The starting design was a 73-residue minibinder with two helices, both resting against a CD2-associated protein-like target from Clupeocephala. Every structure and binding effect described here comes from computational prediction, and none was measured.

The target sequence, possibly a single domain of the protein: MEVLVLLDFEATMSDELTVHVGDVVKNVSKGKEEGWLEGELRGKRGMFPSNFAKEVPVYLIGDSNREPRSMRKCKFPL

The starting binder: MLSREEILEILLELAESFKEAEQKYNQYRKALAKAKGKSKGSLKKKEKRFKRFLKSMEKAMKKLEALIAALAQ

Co-folded model of the target and the binder:
Amino acid sequence: MEVLVLLDFEATMSDELTVHVGDVVKNVSKGKEEGWLEGELRGKRGMFPSNFAKEVPVYLIGDSNREPRSMRKCKFPL
Amino acid sequence: MLSREEILEILLELAESFKEAEQKYNQYRKALAKAKGKSKGSLKKKEKRFKRFLKSMEKAMKKLEALIAALAQ
Repeated sequence: MEVLVLLDFEATMSDELTVHVGDVVKNVSKGKEEGWLEGELRGKRGMFPSNFAKEVPVYLIGDSNREPRSMRKCKFPL
Repeated sequence: MLSREEILEILLELAESFKEAEQKYNQYRKALAKAKGKSKGSLKKKEKRFKRFLKSMEKAMKKLEALIAALAQ
């Protein structure tokens, strides 16, 4: 799952991920804290608030080939 | 590109999230005051994270409010 960042968030703790508007965070999953996501951006992994980003449908990313279409409706809010 | 309506919707969602996070921050703060010995480290981390999260949301709301004001010109 991937998300598009809508609001800037600067990491405040060592397990958090700094993100900026327009970033696409990859390999996103539920974070350790309720209401937080965990993902990878530019070789770093960390948590960021779910309400600062939106899930991106795979077709908007412009990809690819072997997509698991059943994953379009994730448990995360859209 | 976000419309004025989309910005307002994000503001409303942030305001609701802020209220929820404030409740959790207060819960952790009270629990920390009662905690003795072990488990204090986990409560301290949660309290600190939610306190800082409140500040991050406040900053985002101020930016969105400024953006709306600029669009109204």

Helix 2 made most of the contacts. Its Lys45, Lys46 and Arg49 faced an acidic patch formed by target Asp15, Glu16 and Glu33, while Phe53, Ser56, Met57, Ala60 and Leu64 followed a hydrophobic strip of target Trp36, Pro49, Phe9, Phe52 and Leu7. From helix 1, Ile10 and Leu14 leaned on target Leu7, Ser17 hydrogen-bonded to target Asn51, and Lys24 paired with target Glu34. Each variant was built on and compared with the template, meaning the best design up to that point.

The first variant combined Tyr28Arg in helix 1 with Lys46Arg in helix 2, and it ranked far worse. Tyr28 had grazed target Glu33, and Lys46 had formed a salt bridge with it. Arginine would seem to suit that acidic neighbour, but the variant could not be placed reliably, leaving the loss unexplained.

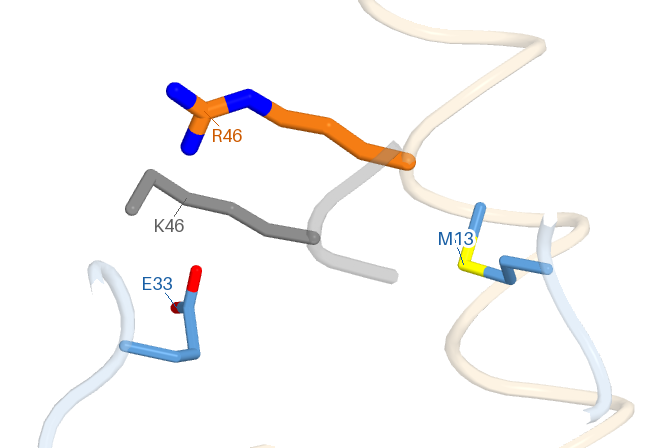
Lys46Arg overlaid on the template's pose near target Met13 and Glu33, with the old side chain gray, the new one orange and target residues blue. Here and below, any dashes link polar atoms that lie close in one sampled model; the text goes by what most predictions agree on, which may be fewer bonds.

Ala60Ser with Lys63Phe, both in helix 2, had a negative predicted effect. Ala60 had sat against target Leu7 and Phe52, and Lys63 had paired with target Asp8. No dependable pose emerged, but a hydroxyl in a greasy spot and the removal of a charge partner were both plausible costs.

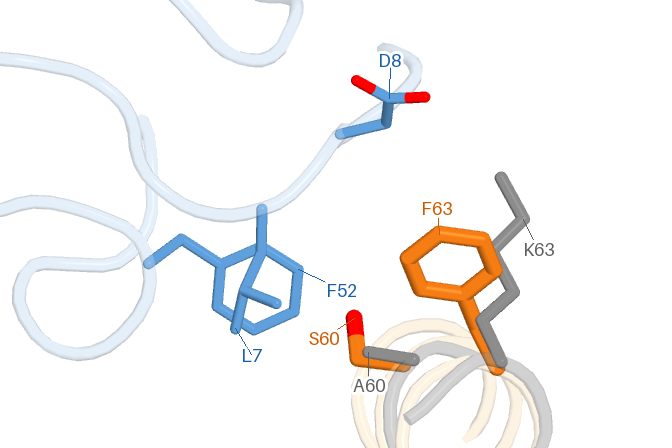
Ala60Ser and Lys63Phe overlaid on the template's pose, with target Leu7, Asp8 and Phe52.

Arg49Thr, Phe50Ile and Ala60Asp together ranked far worse. Arg49 had bridged to target Asp15 and Glu16 while lying against Met13, Glu33 and Trp36, and binder Phe50 had also touched that glutamate. The new arrangement was uncertain. Threonine lacks arginine's reach and charge, and aspartate probably suited the hydrophobic surroundings of position 60 poorly.

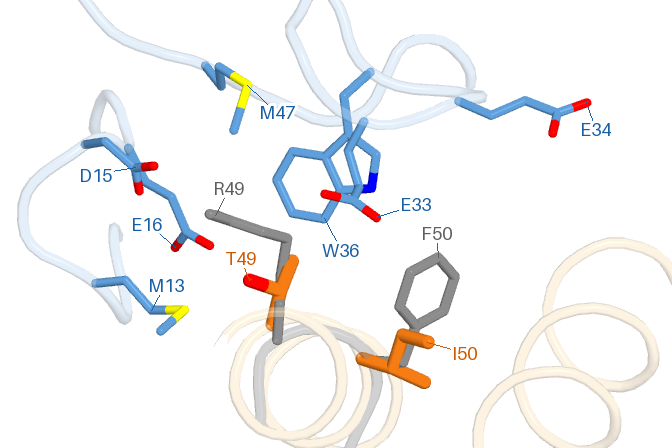
Arg49Thr and Phe50Ile on the template's pose, near target Asp15, Glu16, Glu33 and Trp36.

For Lys48Trp, Arg52Tyr and Ala60Met, the predicted effect was strongly negative. Lys48 had rested on target Met13, and Arg52 had hydrogen-bonded to the backbone of target Thr12. Bulky replacements may have kept helix 2 from seating, though there was no trustworthy pose to check this against.

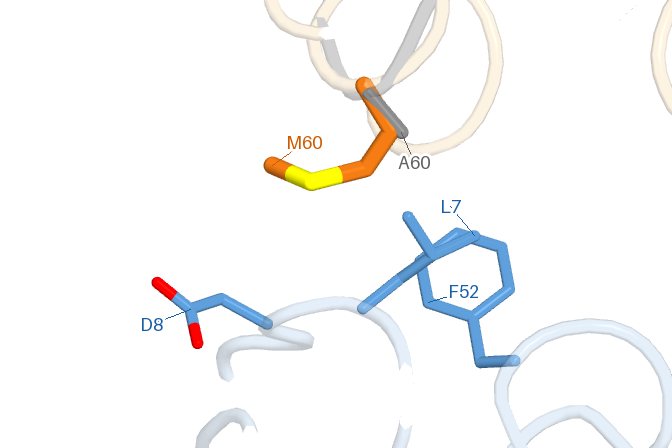
Ala60Met on the template's pose, beside target Leu7, Asp8 and Phe52.

Shortening two helix 2 side chains with Lys45Ser and Ser56Ala gave a variant that ranked worse. Lys45 had lain against target Met13 and paired with Asp15, whereas serine only brushed the methionine. Position 56 traded target Phe9 for Phe52, and binder Arg52 lost its backbone hydrogen bond. The missing polar contacts were a likely cost.

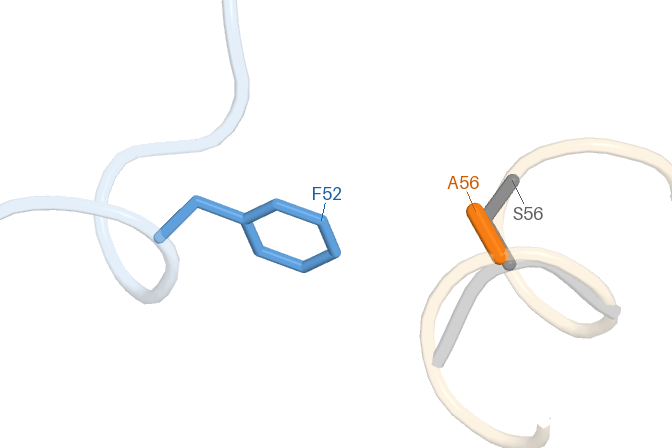
Ser56Ala beside target Phe52, with the old binder overlaid on the new pose.

Arg49His, Phe53Ile and Leu64Tyr had a large negative predicted effect. Besides Arg49's salt bridges, the swaps put at risk Phe53's fit against target Trp36 and Pro49 and Leu64's against target Leu7. With charge and shape altered along helix 2 and no reliable pose, the blame could not be divided.

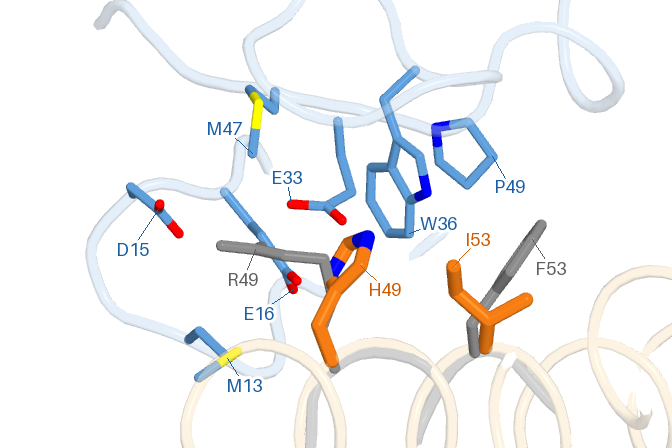
Arg49His and Phe53Ile on the template's pose, near target Asp15, Glu16, Trp36 and Pro49.

The variant carrying Tyr28Phe, Lys45Phe and Lys46Met ranked far worse. The lysines had formed salt bridges with target Asp15 and Glu33, which neutral side chains cannot do. Its placement was unresolved, but a poorer charge match to the acidic patch was a reasonable inference.

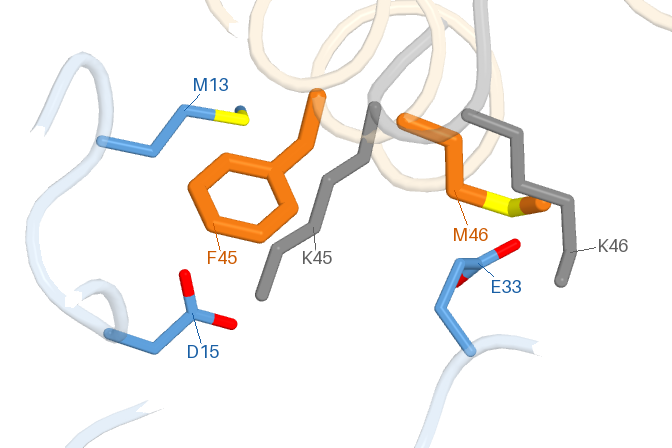
Lys45Phe and Lys46Met on the template's pose, with target Met13, Asp15 and Glu33.

With Tyr28Lys, Phe50Leu and Ser56Val, the predicted effect was negative. Lys28 gained a salt bridge to target Glu34, Leu50 lost touch with the target, and Val56 met both target Phe9 and Phe52. The binder also shifted, and Lys45 and Lys46 lost their salt bridges, which may have outweighed the gains.

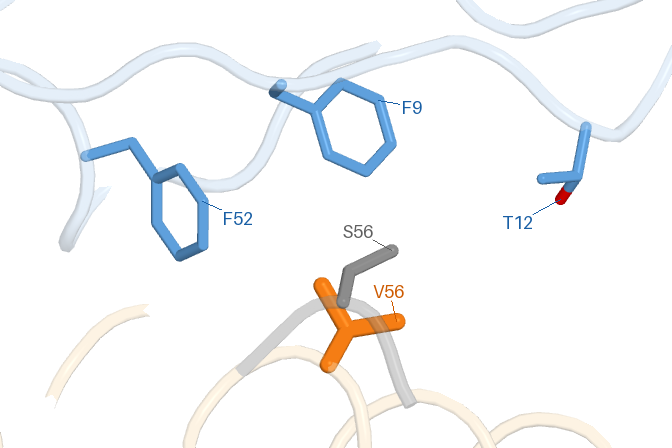
Ser56Val among target Phe9, Thr12 and Phe52.

Met1Ser and Leu2Phe in the N-terminal loop, together with Lys45Arg, ranked better. Ser1 made no lasting contact, Phe2 just reached target Leu6, and Arg45 kept the lysine's contacts with target Met13 and Asp15. Arginine's broad charged group may have engaged the aspartate more favorably, although no swap was tested alone. This variant became the template.

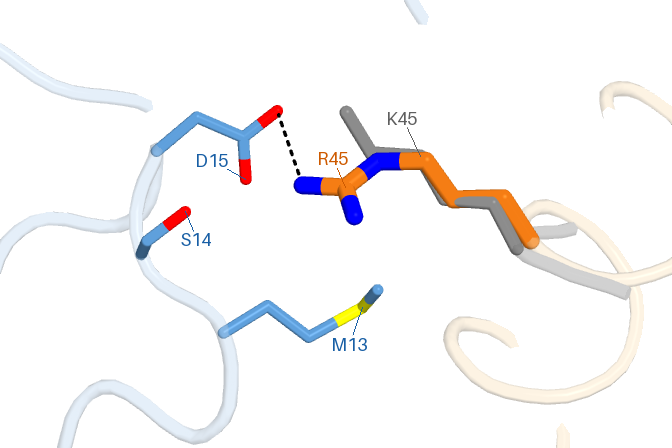
Lys45Arg beside target Met13, Ser14 and Asp15.

Ile10Asn, Phe50Gln and Phe53Tyr had a strongly negative predicted effect. Tyr53 stayed on target Trp36 and Pro49 and added a hydrogen bond to target Asn51, but binder Ser17 lost its own bond to that residue. Asn10 and Gln50 gave up contacts with target Leu7 and Glu33, respectively. Exchanging hydrogen bonds apparently did not offset the other changes.

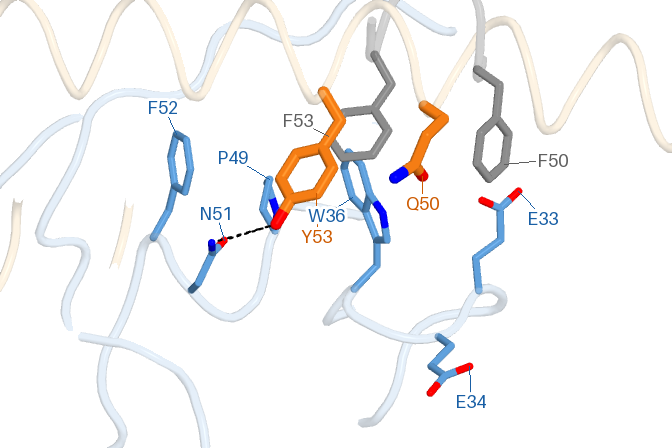
Phe53Tyr and Phe50Gln with target Glu33, Trp36, Pro49 and Asn51.

The helix 2 pair Lys46Arg and Leu67Arg ranked worse. Position 46 kept its salt bridge to target Glu33, and position 67 had no stable target contact before or after, so the contacts did not explain the drop.

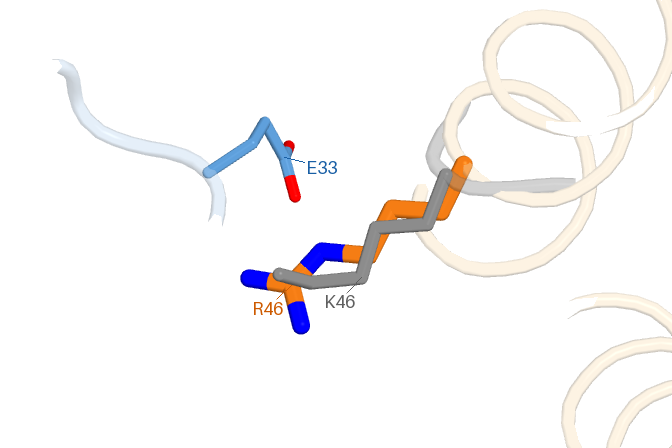
Lys46Arg next to target Glu33.

Combining Arg45Tyr, Lys48Met and Arg49Lys had a negative predicted effect. Lys49 preserved salt bridges to target Asp15 and Glu16 and added contacts with Met47 and a backbone hydrogen bond with Trp36, but lacked the bridge Arg49 made to target Glu33 in this template. Tyr45 offered target Asp15 a hydrogen bond in place of a salt bridge, while Met48 stayed on target Met13. Reduced charge pairing may have mattered, as may binder Met57's departure from target Phe52.

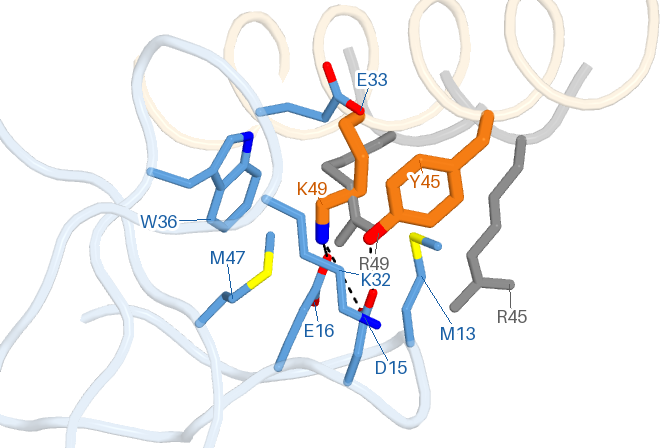
Arg49Lys and Arg45Tyr with target Asp15, Glu16, Lys32, Glu33 and Trp36.

Ile10Trp with Ser56Gln ranked worse. Trp10 kept target Leu7 and added Leu6 and a hydrogen bond to the backbone of target Asn51. Gln56 kept target Phe9 and bonded to the backbone of target Glu10. These gains did not account for the result, though accommodating larger side chains may have carried a cost.

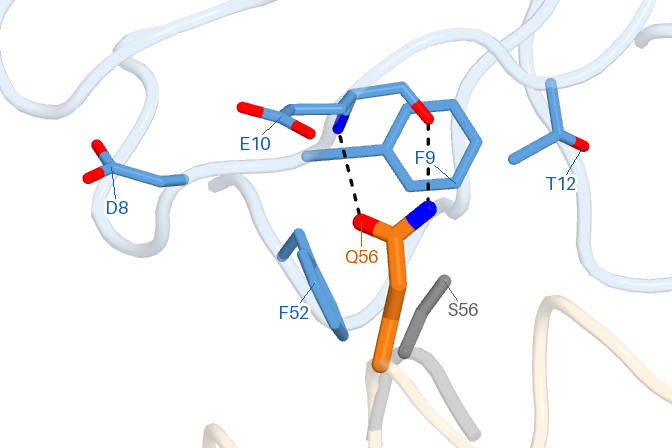
Ser56Gln near target Phe9, Glu10 and Phe52.

The predicted effect of Phe2Leu, Lys24Arg and Ala60Asp was large and negative. Phe2 had skimmed target Leu6, Lys24 had paired with target Glu34, and Ala60 had rested on target Phe52. No convincing pose was found. The first two swaps were fairly conservative, making a charge against the aromatic ring the main suspect.

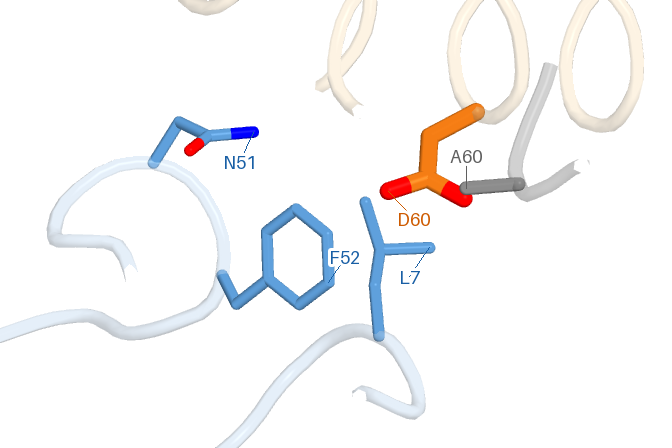
Ala60Asp on the template's pose, near target Leu7, Asn51 and Phe52.

Phe50Thr and Arg52Asn, in helix 2, had a positive predicted effect. Thr50 let go of target Glu33, suggesting that the phenylalanine's contact was dispensable. Asn52 stayed against target Thr12 and hydrogen-bonded to its side chain, where arginine had used the backbone. A short polar residue may have fitted this loop more neatly, but either swap could have been responsible. Both entered the template.

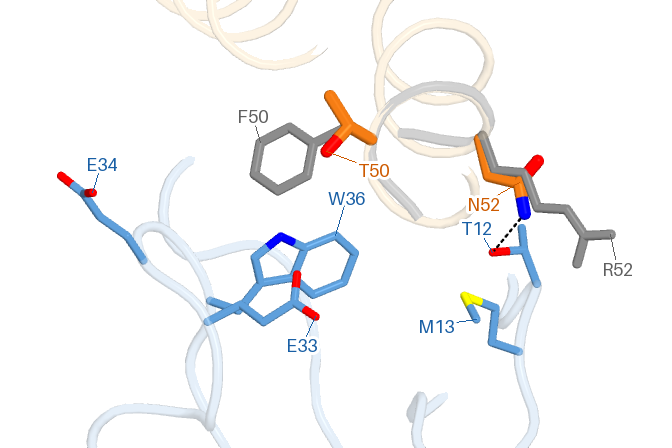
Arg52Asn and Phe50Thr with target Thr12, Met13 and Glu33.

A helix 1 variant with Ile7Thr, Leu14Ala and Tyr28Arg ranked better. At two previously unengaged positions, Thr7 met target Pro77 and Arg28 formed a salt bridge with target Glu33. Ala14 left target Leu7 and only brushed Leu6 and Asn51. The binder shifted, moving Ile10 onto target Leu6 and Lys54 and Phe18 onto target Leu7, while Ser17 lost its hydrogen bond. The smaller residue at 14 may have allowed this resettling. All three swaps were carried forward.

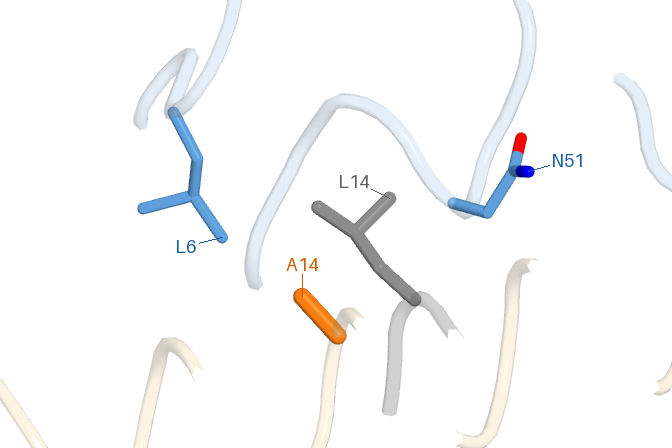
Leu14Ala near target Leu6 and Asn51, with the old binder overlaid on the new pose.

Lys48Arg, Ser56Val and Leu67Arg ranked far worse. Arg48 kept only a glancing contact with target Met13, Arg67 lost leucine's light touch on target Leu7, and Val56 added target Phe52 to Phe9. The pose moved, bringing Ile10 back from target Lys54 to Leu7 and pulling Phe18 off target Leu7 and Asn51. Changes in helix 2 thus seemed to disturb the seating of helix 1.

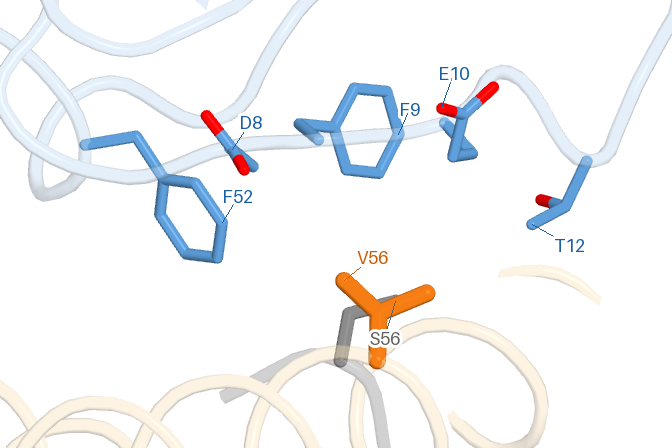
Ser56Val with target Phe9, Glu10, Thr12 and Phe52.

For Phe18Met, Tyr25Ser and Ser56Val, the predicted effect was strongly negative. Met18 retained target Leu7 and Phe52 but not Asn51. Tyr25 had hydrogen-bonded to target Trp36 and the backbone of Glu34, and serine reached neither. Val56 again met target Phe9 and Phe52 in a shifted pose, so both the lost aromatic rings and the branched valine could have contributed.

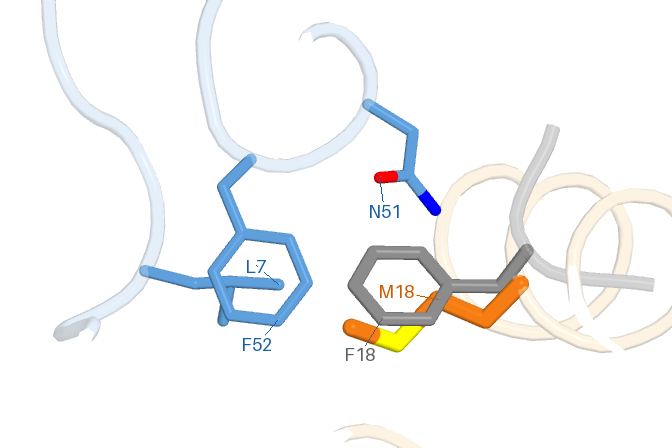
Phe18Met beside target Leu7, Asn51 and Phe52.

Leu11Phe, Arg49Tyr and Leu71Thr ranked far worse. Neither leucine had been in steady contact with the target, whereas Arg49 had paired with target Asp15, Glu16 and Glu33. The variant had no reliable placement, and losing that charge was the likeliest cause.

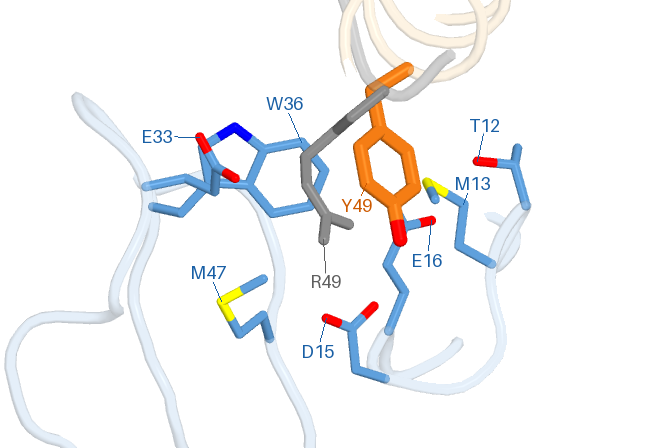
Arg49Tyr on the template's pose, among target Met13, Asp15, Glu16, Glu33 and Trp36.

The best design overall carried Met1Ser, Leu2Phe, Ile7Thr, Leu14Ala, Tyr28Arg, Lys45Arg, Phe50Thr and Arg52Asn, and it ranked far better than the start in predicted binding.

Its sequence: SFSREETLEILLEAAESFKEAEQKYNQRRKALAKAKGKSKGSLKRKEKRTKNFLKSMEKAMKKLEALIAALAQ

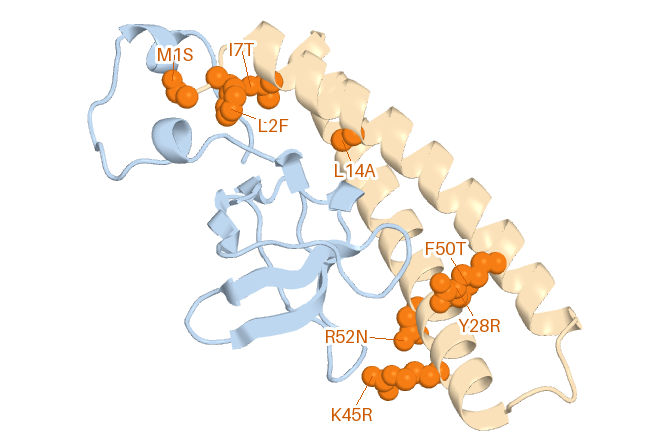
The final complex, with the target pale blue, the binder pale orange and side chains that differ from the start as orange spheres.

Since the swaps always came in groups, the preferences at single positions are inferences. The predictions favored positive charge facing the target's acidic loops: Arg49 at the centre, Arg45 at target Asp15, Arg28 at target Glu33 and Lys24 at target Glu34. Beside these, they favored hydrophobic cover, with Phe53 on target Trp36 and Pro49, Ile10 on target Leu6, and Phe18, Met57 and Leu64 over the patch formed by target Leu7 and Phe52. Binder Tyr25 and Asn52 supplied hydrogen bonds, and the small Ser56 and Ala60 were preferred where helix 2 passed target Phe9 and Phe52.

The predictions disfavored variants that replaced Arg49 or Phe53, removed the charge at 45, enlarged position 56, or put anything polar or bulky at 60. Added contacts alone were a poor guide. What the predictions favored for this target was a binder that kept its basic cluster on the acidic patch and fitted closely along the hydrophobic strip.